The target was the bacterial glutathione-dependent formaldehyde-activating protein GFA.

Target sequence: MRYVGSCLCGKVTFEVVGDFEHFYLCHCEHCRKDTGSAHAANLFSSSASLNWLSGESLVKVFDYKSSGHIKSFCTDCGSALPNIQMEGKLIVVPAGCLDVDVPLRPQGHIFCANRANWDDSLESVPGFDQLPE

Starting nanobody, numbered sequentially along the chain: EVQLVESGGGLVQPGRSLTLSCAASGFTDSNYIMTWYRQAPGKQRELVAFIFDTVIVYADSVKGRFTISRDNAKNSIYLQMNSLRPEDTALYYCAARLLSAGILAEEGHYWGQGTQVTVSS

This is the structural model for those sequences.
Amino acid sequence: MRYVGSCLCGKVTFEVVGDFEHFYLCHCEHCRKDTGSAHAANLFSSSASLNWLSGESLVKVFDYKSSGHIKSFCTDCGSALPNIQMEGKLIVVPAGCLDVDVPLRPQGHIFCANRANWDDSLESVPGFDQLPE
Amino acid sequence: EVQLVESGGGLVQPGRSLTLSCAASGFTDSNYIMTWYRQAPGKQRELVAFIFDTVIVYADSVKGRFTISRDNAKNSIYLQMNSLRPEDTALYYCAARLLSAGILAEEGHYWGQGTQVTVSS
Repeated sequence: MRYVGSCLCGKVTFEVVGDFEHFYLCHCEHCRKDTGSAHAANLFSSSASLNWLSGESLVKVFDYKSSGHIKSFCTDCGSALPNIQMEGKLIVVPAGCLDVDVPLRPQGHIFCANRANWDDSLESVPGFDQLPE
Repeated sequence: EVQLVESGGGLVQPGRSLTLSCAASGFTDSNYIMTWYRQAPGKQRELVAFIFDTVIVYADSVKGRFTISRDNAKNSIYLQMNSLRPEDTALYYCAARLLSAGILAEEGHYWGQGTQVTVSS
């Protein structure tokens, strides 16, 4: 399977060739700080390859070594990009940076004990197709 | 607190087998990447194998000869090492790495003390 993606500004583009084995929604404090949101949505592959199609020189890796948290991002727009861990043996892909549909559903929410207070019962919050009146 | 204790190392002849064990304590969930590393004298520590949930990955140099496994009931991981070669001689470490951790700076990587494997005639 081939998955194409990009950063927000479009200068960095990439492809992931292979299959994802896991999809988790992580609510830990590092993931909330990383994303500025309720959780990170990460896809994992030990068998796929990551290829940068454009803008590789704009990709920066932040390694918070004391925690093991790794973030790749575009230096021009800040948006999240795939990262490589375990000496190249594990690819972690923020699902939101993919430009194509993913056939996997999240397997679960992890670190739920670290949820932000406003993350509780989000399914009961009203939905609007556009801005509310 | 996470603690990791390796065992099962020793001196063996080339072609023989050993099983390493890593007993883990203090884990609060299963979100750790559990890893075997090894370090030969004068060389950098290198990844041997890791297990994350159902994903198992091996270094190319050991693929087909080594098998990592987990026993959740005993809170342990194992490394079955078959067809050992002199190049496999090293201090073998068990490690646990969080994909995500709290803000506390010293949590996220845990290492055992290591167990020596020596392969020689």

All structures and binding outcomes here were computed, not measured.

The first mutant, F52->M/L99->T, left predicted binding about level with the starting design. In CDR2, methionine kept the phenylalanine's contact with target F44 and also reached target H22. In CDR3, threonine lay against F44 as leucine had, and the neighboring binder S100 picked up target C26. Continued coverage of F44 may be why the pair was tolerated. The starting design remained the parent.

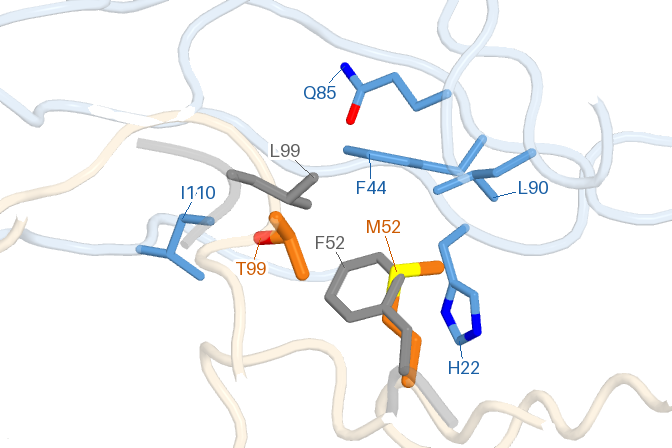
F52->M/L99->T near target H22, F44 and L90, with old side chains in gray, new ones in orange and target residues in blue. In every panel, a dashed line is a polar contact in that particular model; the description keeps to bonds found in a majority of the models.

F52->W/D53->L, both in CDR2, was predicted to improve binding. Tryptophan took over the contact with target F44. The aspartate had rested against target H22 and hydrogen-bonded to target Y24, whereas leucine made nonpolar contact with both rings. A larger hydrophobic surface plausibly suited this aromatic patch, even though the Y24 bond was lost, as was a backbone hydrogen bond from binder L47 to target E87. Both mutations were carried forward.

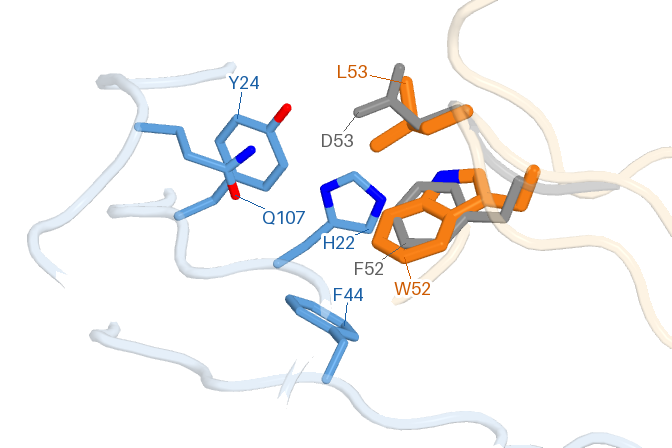
F52->W/D53->L beside target H22, Y24 and F44.

F50->L/R97->F was inferior to the new parent by the score. Binder F50, in CDR2, had spanned target M86 and K89, but leucine reached only M86. In CDR3, phenylalanine also settled against M86 and could not replace the arginine's hydrogen bond to the backbone of target G68. Either loss could have contributed, and neither mutation was kept.

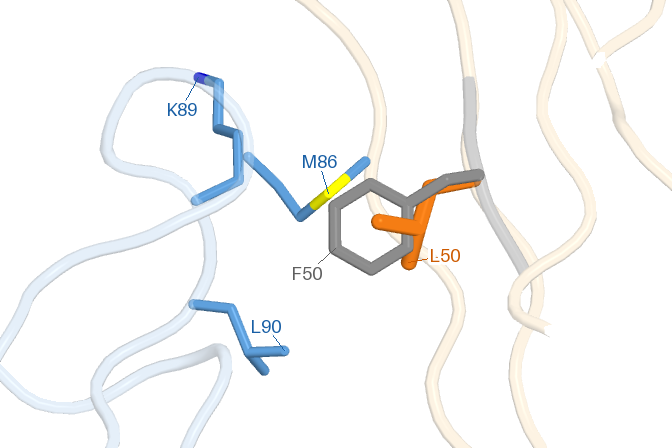
F50->L with target M86, K89 and L90.

With A101->P/I103->T in CDR3, predicted binding was much stronger. Proline preserved the alanine's backbone hydrogen bond to target H30 and lay against target H30 and S67 instead of F111. Threonine sat against target E29, which isoleucine had only grazed. The surrounding loop engaged as well: binder S100 met H30, and the backbones of binder G102 and L104 formed hydrogen bonds with E29. Proline restricts the backbone and threonine is smaller and more polar than isoleucine, so together they may have favored a loop shape that fitted this polar target helix. This mutant became the parent.

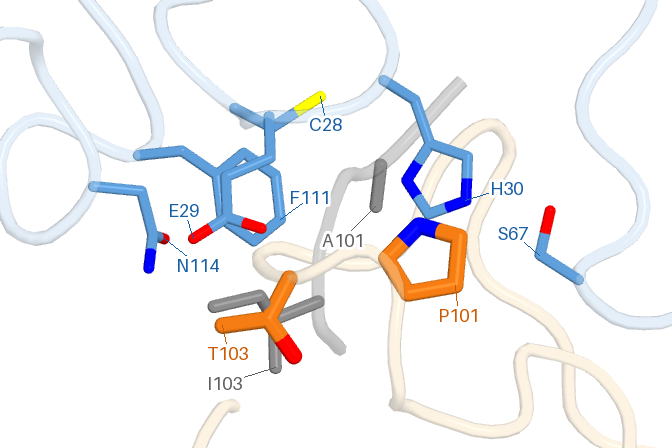
A101->P/I103->T among target E29, H30, S67 and F111.

The CDR3 pair L104->V/G108->A was computed to be highly unfavorable. Leucine had lain along target E29, H30 and K33 while its backbone bonded to E29; the shorter, beta-branched valine held no lasting contact. Alanine made firmer contact with target S67 than glycine had, but binder S100 lost its contact with H30 and its hydrogen bond to target H69, and binder G102 lost its bond to E29. The loop appeared to have loosened from the helix, and the parent was retained.

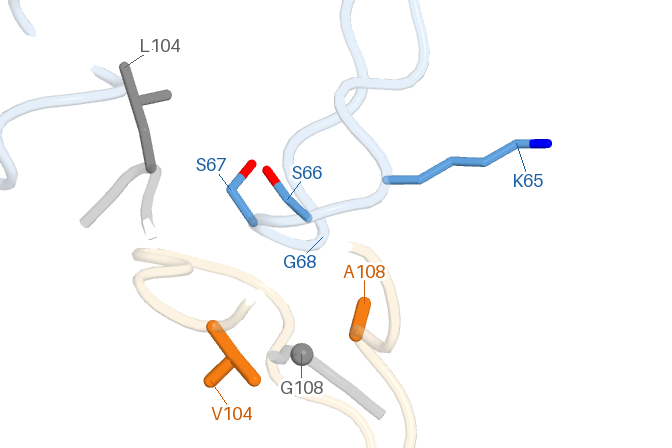
L104->V/G108->A near target K65, S66, S67 and G68, with the parent overlaid on the mutant's pose.

T35->I/L104->H was predicted to impair binding severely and was set aside. In CDR1, isoleucine touched target M86 just as threonine had. Histidine, however, only brushed target E29, H30 and K33 and lacked the leucine's backbone bond to E29. Binder T103 gained a backbone hydrogen bond to H30, but binder L47 parted from M86, S100 from H30, and R97 from its bond to target G68. A flat, polar ring may have been a poor substitute for leucine along the helix, although an effect of the CDR1 mutation could not be excluded.

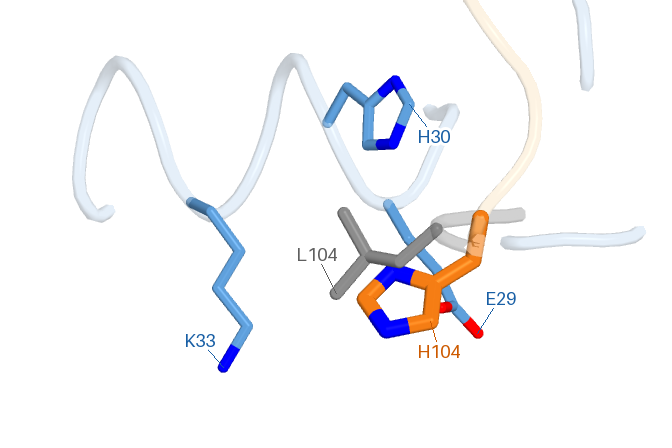
L104->H alongside target E29, H30 and K33.

The single CDR3 mutation G102->F made predicted binding much weaker. The new ring reached target F111, but the main-chain hydrogen bond between glycine and target E29 disappeared. Binder T103 also came away from E29, and binder S100 lost its H30 contact and H69 hydrogen bond. Making room for the bulky side chain probably disturbed the neighboring residues, so the parent kept its glycine.

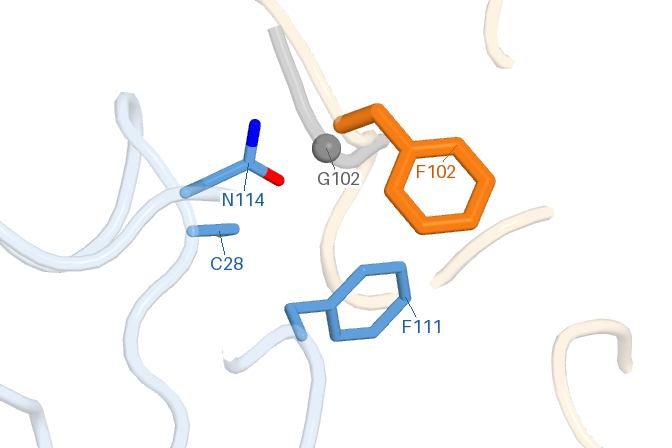
G102->F with target C28, F111 and N114.

W52->L, in CDR2, was far inferior by the score. Tryptophan had bridged target F44 and L90 in the parent, while leucine touched only L90. Elsewhere, binder R97 gained contact with target G68 and binder S100 lost target H30. Because this mutation stood alone, it suggested that hydrophobicity was not enough here and that the side chain also needed the reach to cover F44. Tryptophan stayed.

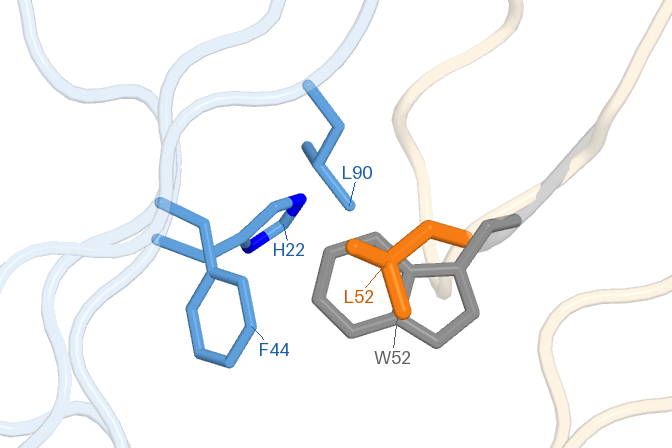
W52->L near target H22, F44 and L90.

S100->P/P101->L in CDR3 was computed to be unfavorable and was not kept. Serine had contacted target H30 and H69 and hydrogen-bonded to the latter. Proline, which has no hydrogen-bond donor, lay instead against target C26, I110 and F111. At binder position 101, leucine retained target H30 and S67 and added H69, but the backbone bond to H30 was gone. The added nonpolar contact apparently did not repay the lost bonds to the histidines.

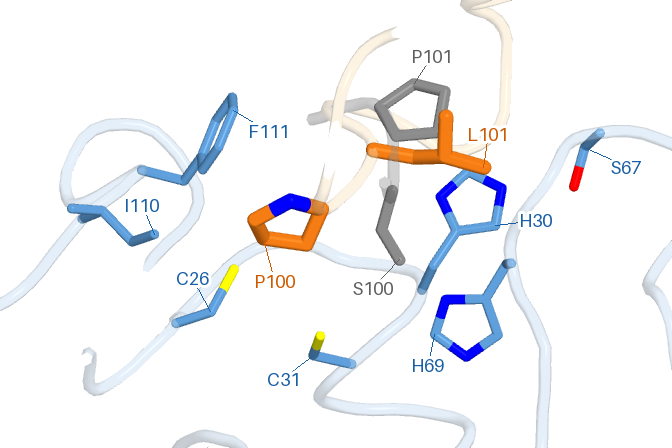
S100->P/P101->L among target C26, H30, S67, H69, I110 and F111.

D29->V, in CDR1, was superior to the parent by the score. Neither aspartate nor valine made persistent contact with the target, so the contacts did not explain the gain. The valine was carried forward in the new parent.

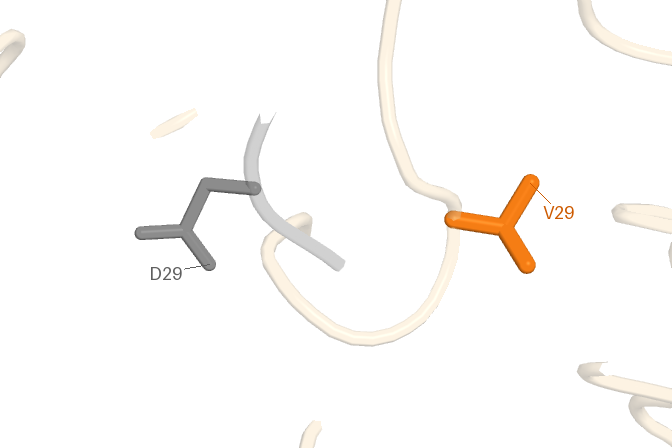
D29->V with the parent overlaid on the mutant's pose and no target residue near enough to be drawn.

For W52->I/L99->W, predicted binding was far weaker. Isoleucine gave up the CDR2 tryptophan's contacts with target F44 and L90 and found no stable replacement. In CDR3, leucine had fitted among target F44, Q85 and L90, whereas tryptophan met only F44. New contacts appeared, including a main-chain bond from binder G108 to target S66, but the hydrogen bonds from binder S100 to target H69 and from binder P101 to target H30 were lost. The result resembled that of W52->L, leaving the share due to position 99 uncertain. The parent was unchanged.

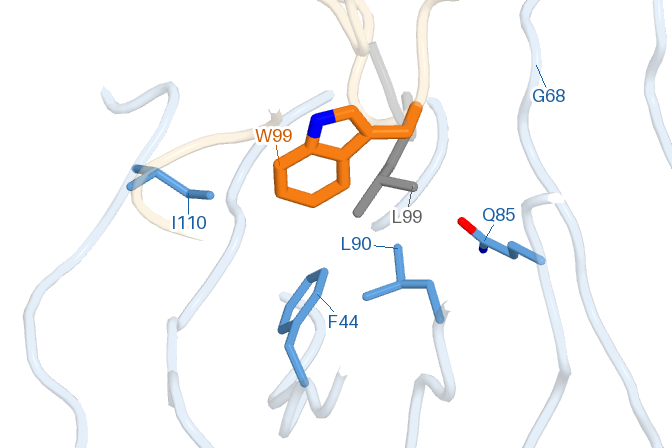
L99->W with target F44, G68, Q85 and L90.

F50->M in CDR2 was predicted to impair binding greatly. Like leucine before it, methionine held target M86 but not K89. Nearby contacts shifted too: binder W52 gained M86 while binder L47 lost it, binder V55 moved from target E21 to S46, and binder R97 lost its bond to target G68. The broad, rigid ring seemed to cover M86 and the lysine side chain in a way that neither nonaromatic replacement could. Phenylalanine was retained.

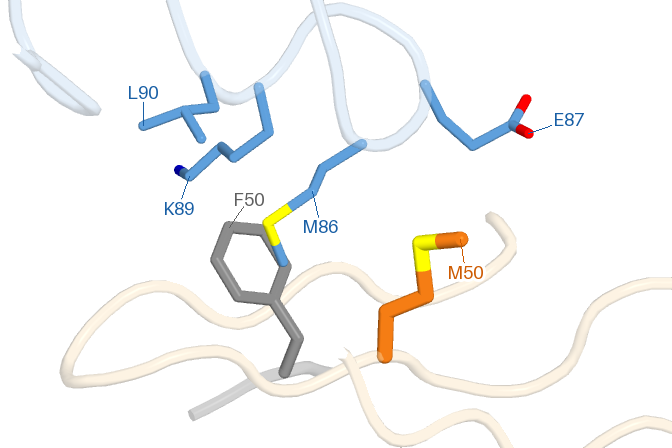
F50->M beside target M86, E87, K89 and L90.

R97->W/L104->N, both in CDR3, was computed to be strongly unfavorable. Arginine had hydrogen-bonded to target Q85 and the G68 backbone while leaning on M86; tryptophan merely skimmed M86. Asparagine left the target helix at E29, H30 and K33 and made only glancing contact with target S66 and S67. Binder W52, S100 and P101 also lost contacts. Both a polar anchor and a nonpolar one appeared to have been removed, but their costs could not be separated, and neither mutation was adopted.

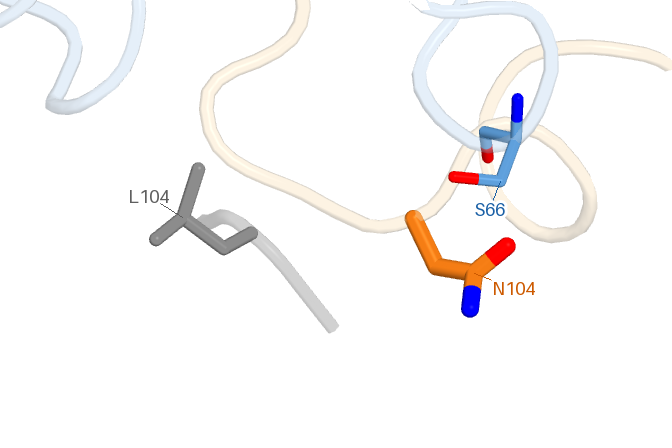
L104->N near target S66, with the parent overlaid on the mutant's pose.

G102->P in CDR3 left predicted binding essentially unchanged. Proline touched target F111, as phenylalanine had at this position, but it preserved the main-chain hydrogen bond with target E29. The comparison suggested that keeping this bond mattered more than having glycine itself, and that the F111 contact added little. The parent stayed as it was.

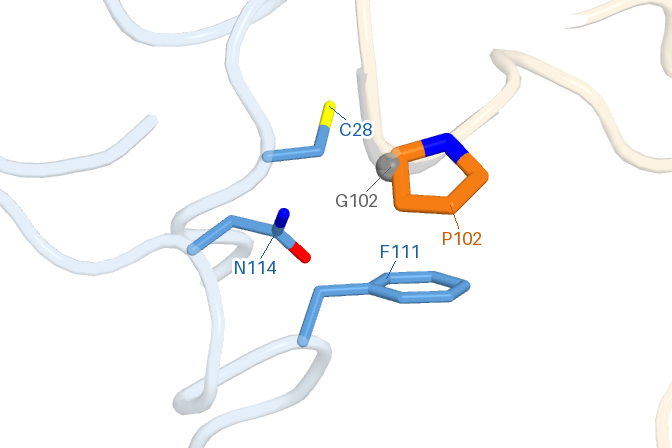
G102->P with target C28, F111 and N114.

V55->I/S100->F gave weaker predicted binding and was not carried forward. In CDR2, isoleucine kept target E21 and added H22. In CDR3, phenylalanine exchanged the serine's contacts with target H30 and H69, including the hydrogen bond, for target C26, C31, F44 and F111. Binder W52 lost target L90, and binder L99 lost target Q85. As with proline at position 100, trading the histidines for a nonpolar surface may have been costly, though neither replacement was tested alone.

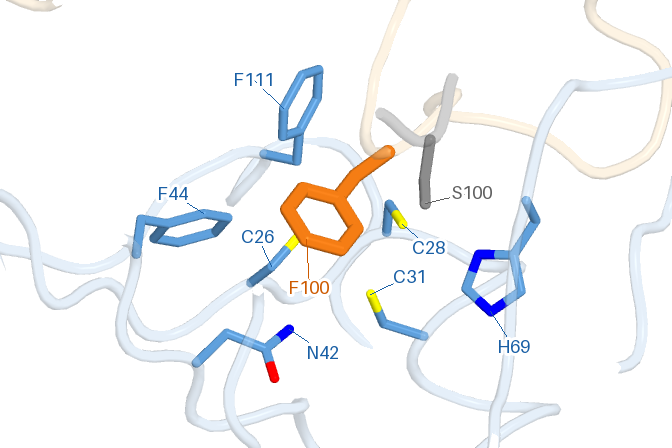
S100->F among target C26, C31, F44, H69 and F111.

The best design overall carried D29->V/F52->W/D53->L/A101->P/I103->T. It was far superior to the starting design by the score, and its interface was predicted with confidence.

Final sequence: EVQLVESGGGLVQPGRSLTLSCAASGFTVSNYIMTWYRQAPGKQRELVAFIWLTVIVYADSVKGRFTISRDNAKNSIYLQMNSLRPEDTALYYCAARLLSPGTLAEEGHYWGQGTQVTVSS

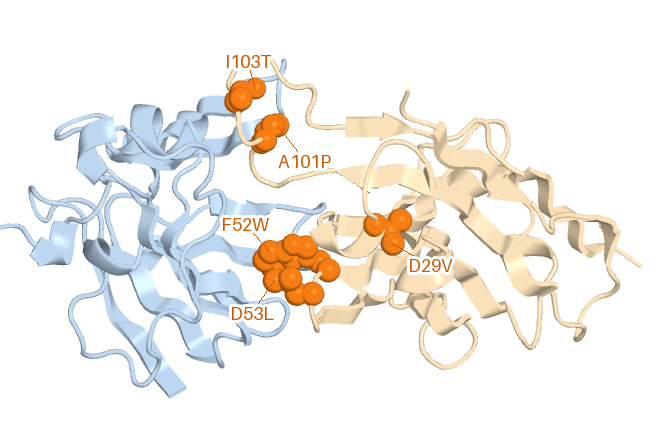
The final complex, with the target in pale blue, the binder in pale orange and the side chains that differ from the start as orange spheres.

On the target's strands, the predictions favored broad aromatic side chains from CDR2: binder F50 across target M86 and K89, and binder W52 across target F44 and L90. Single mutations supported both. Around them, the favored design placed binder L53 against target H22 and Y24 and binder L99 among target F44, Q85 and L90, while the long, polar binder R97 bonded to target G68 and Q85. The evidence for these came only from paired mutations. Valine was preferred to aspartate at binder position 29, without an evident contact.

At the target helix bearing E29, H30 and K33, the predictions favored a CDR3 loop held by backbone hydrogen bonds. That loop had a small polar S100 bonded to target H69, then P101, glycine or proline at 102, T103, and L104 lying along the helix. The predictions argued against nonaromatic residues at binder position 50, branched aliphatic ones at 52 and a bulky ring at 102, and every mutant that replaced binder R97, S100 or L104 was inferior by the score. Extra nonpolar contact near target C26 and F111 was not favored when it came at the expense of the loop's hydrogen bonds.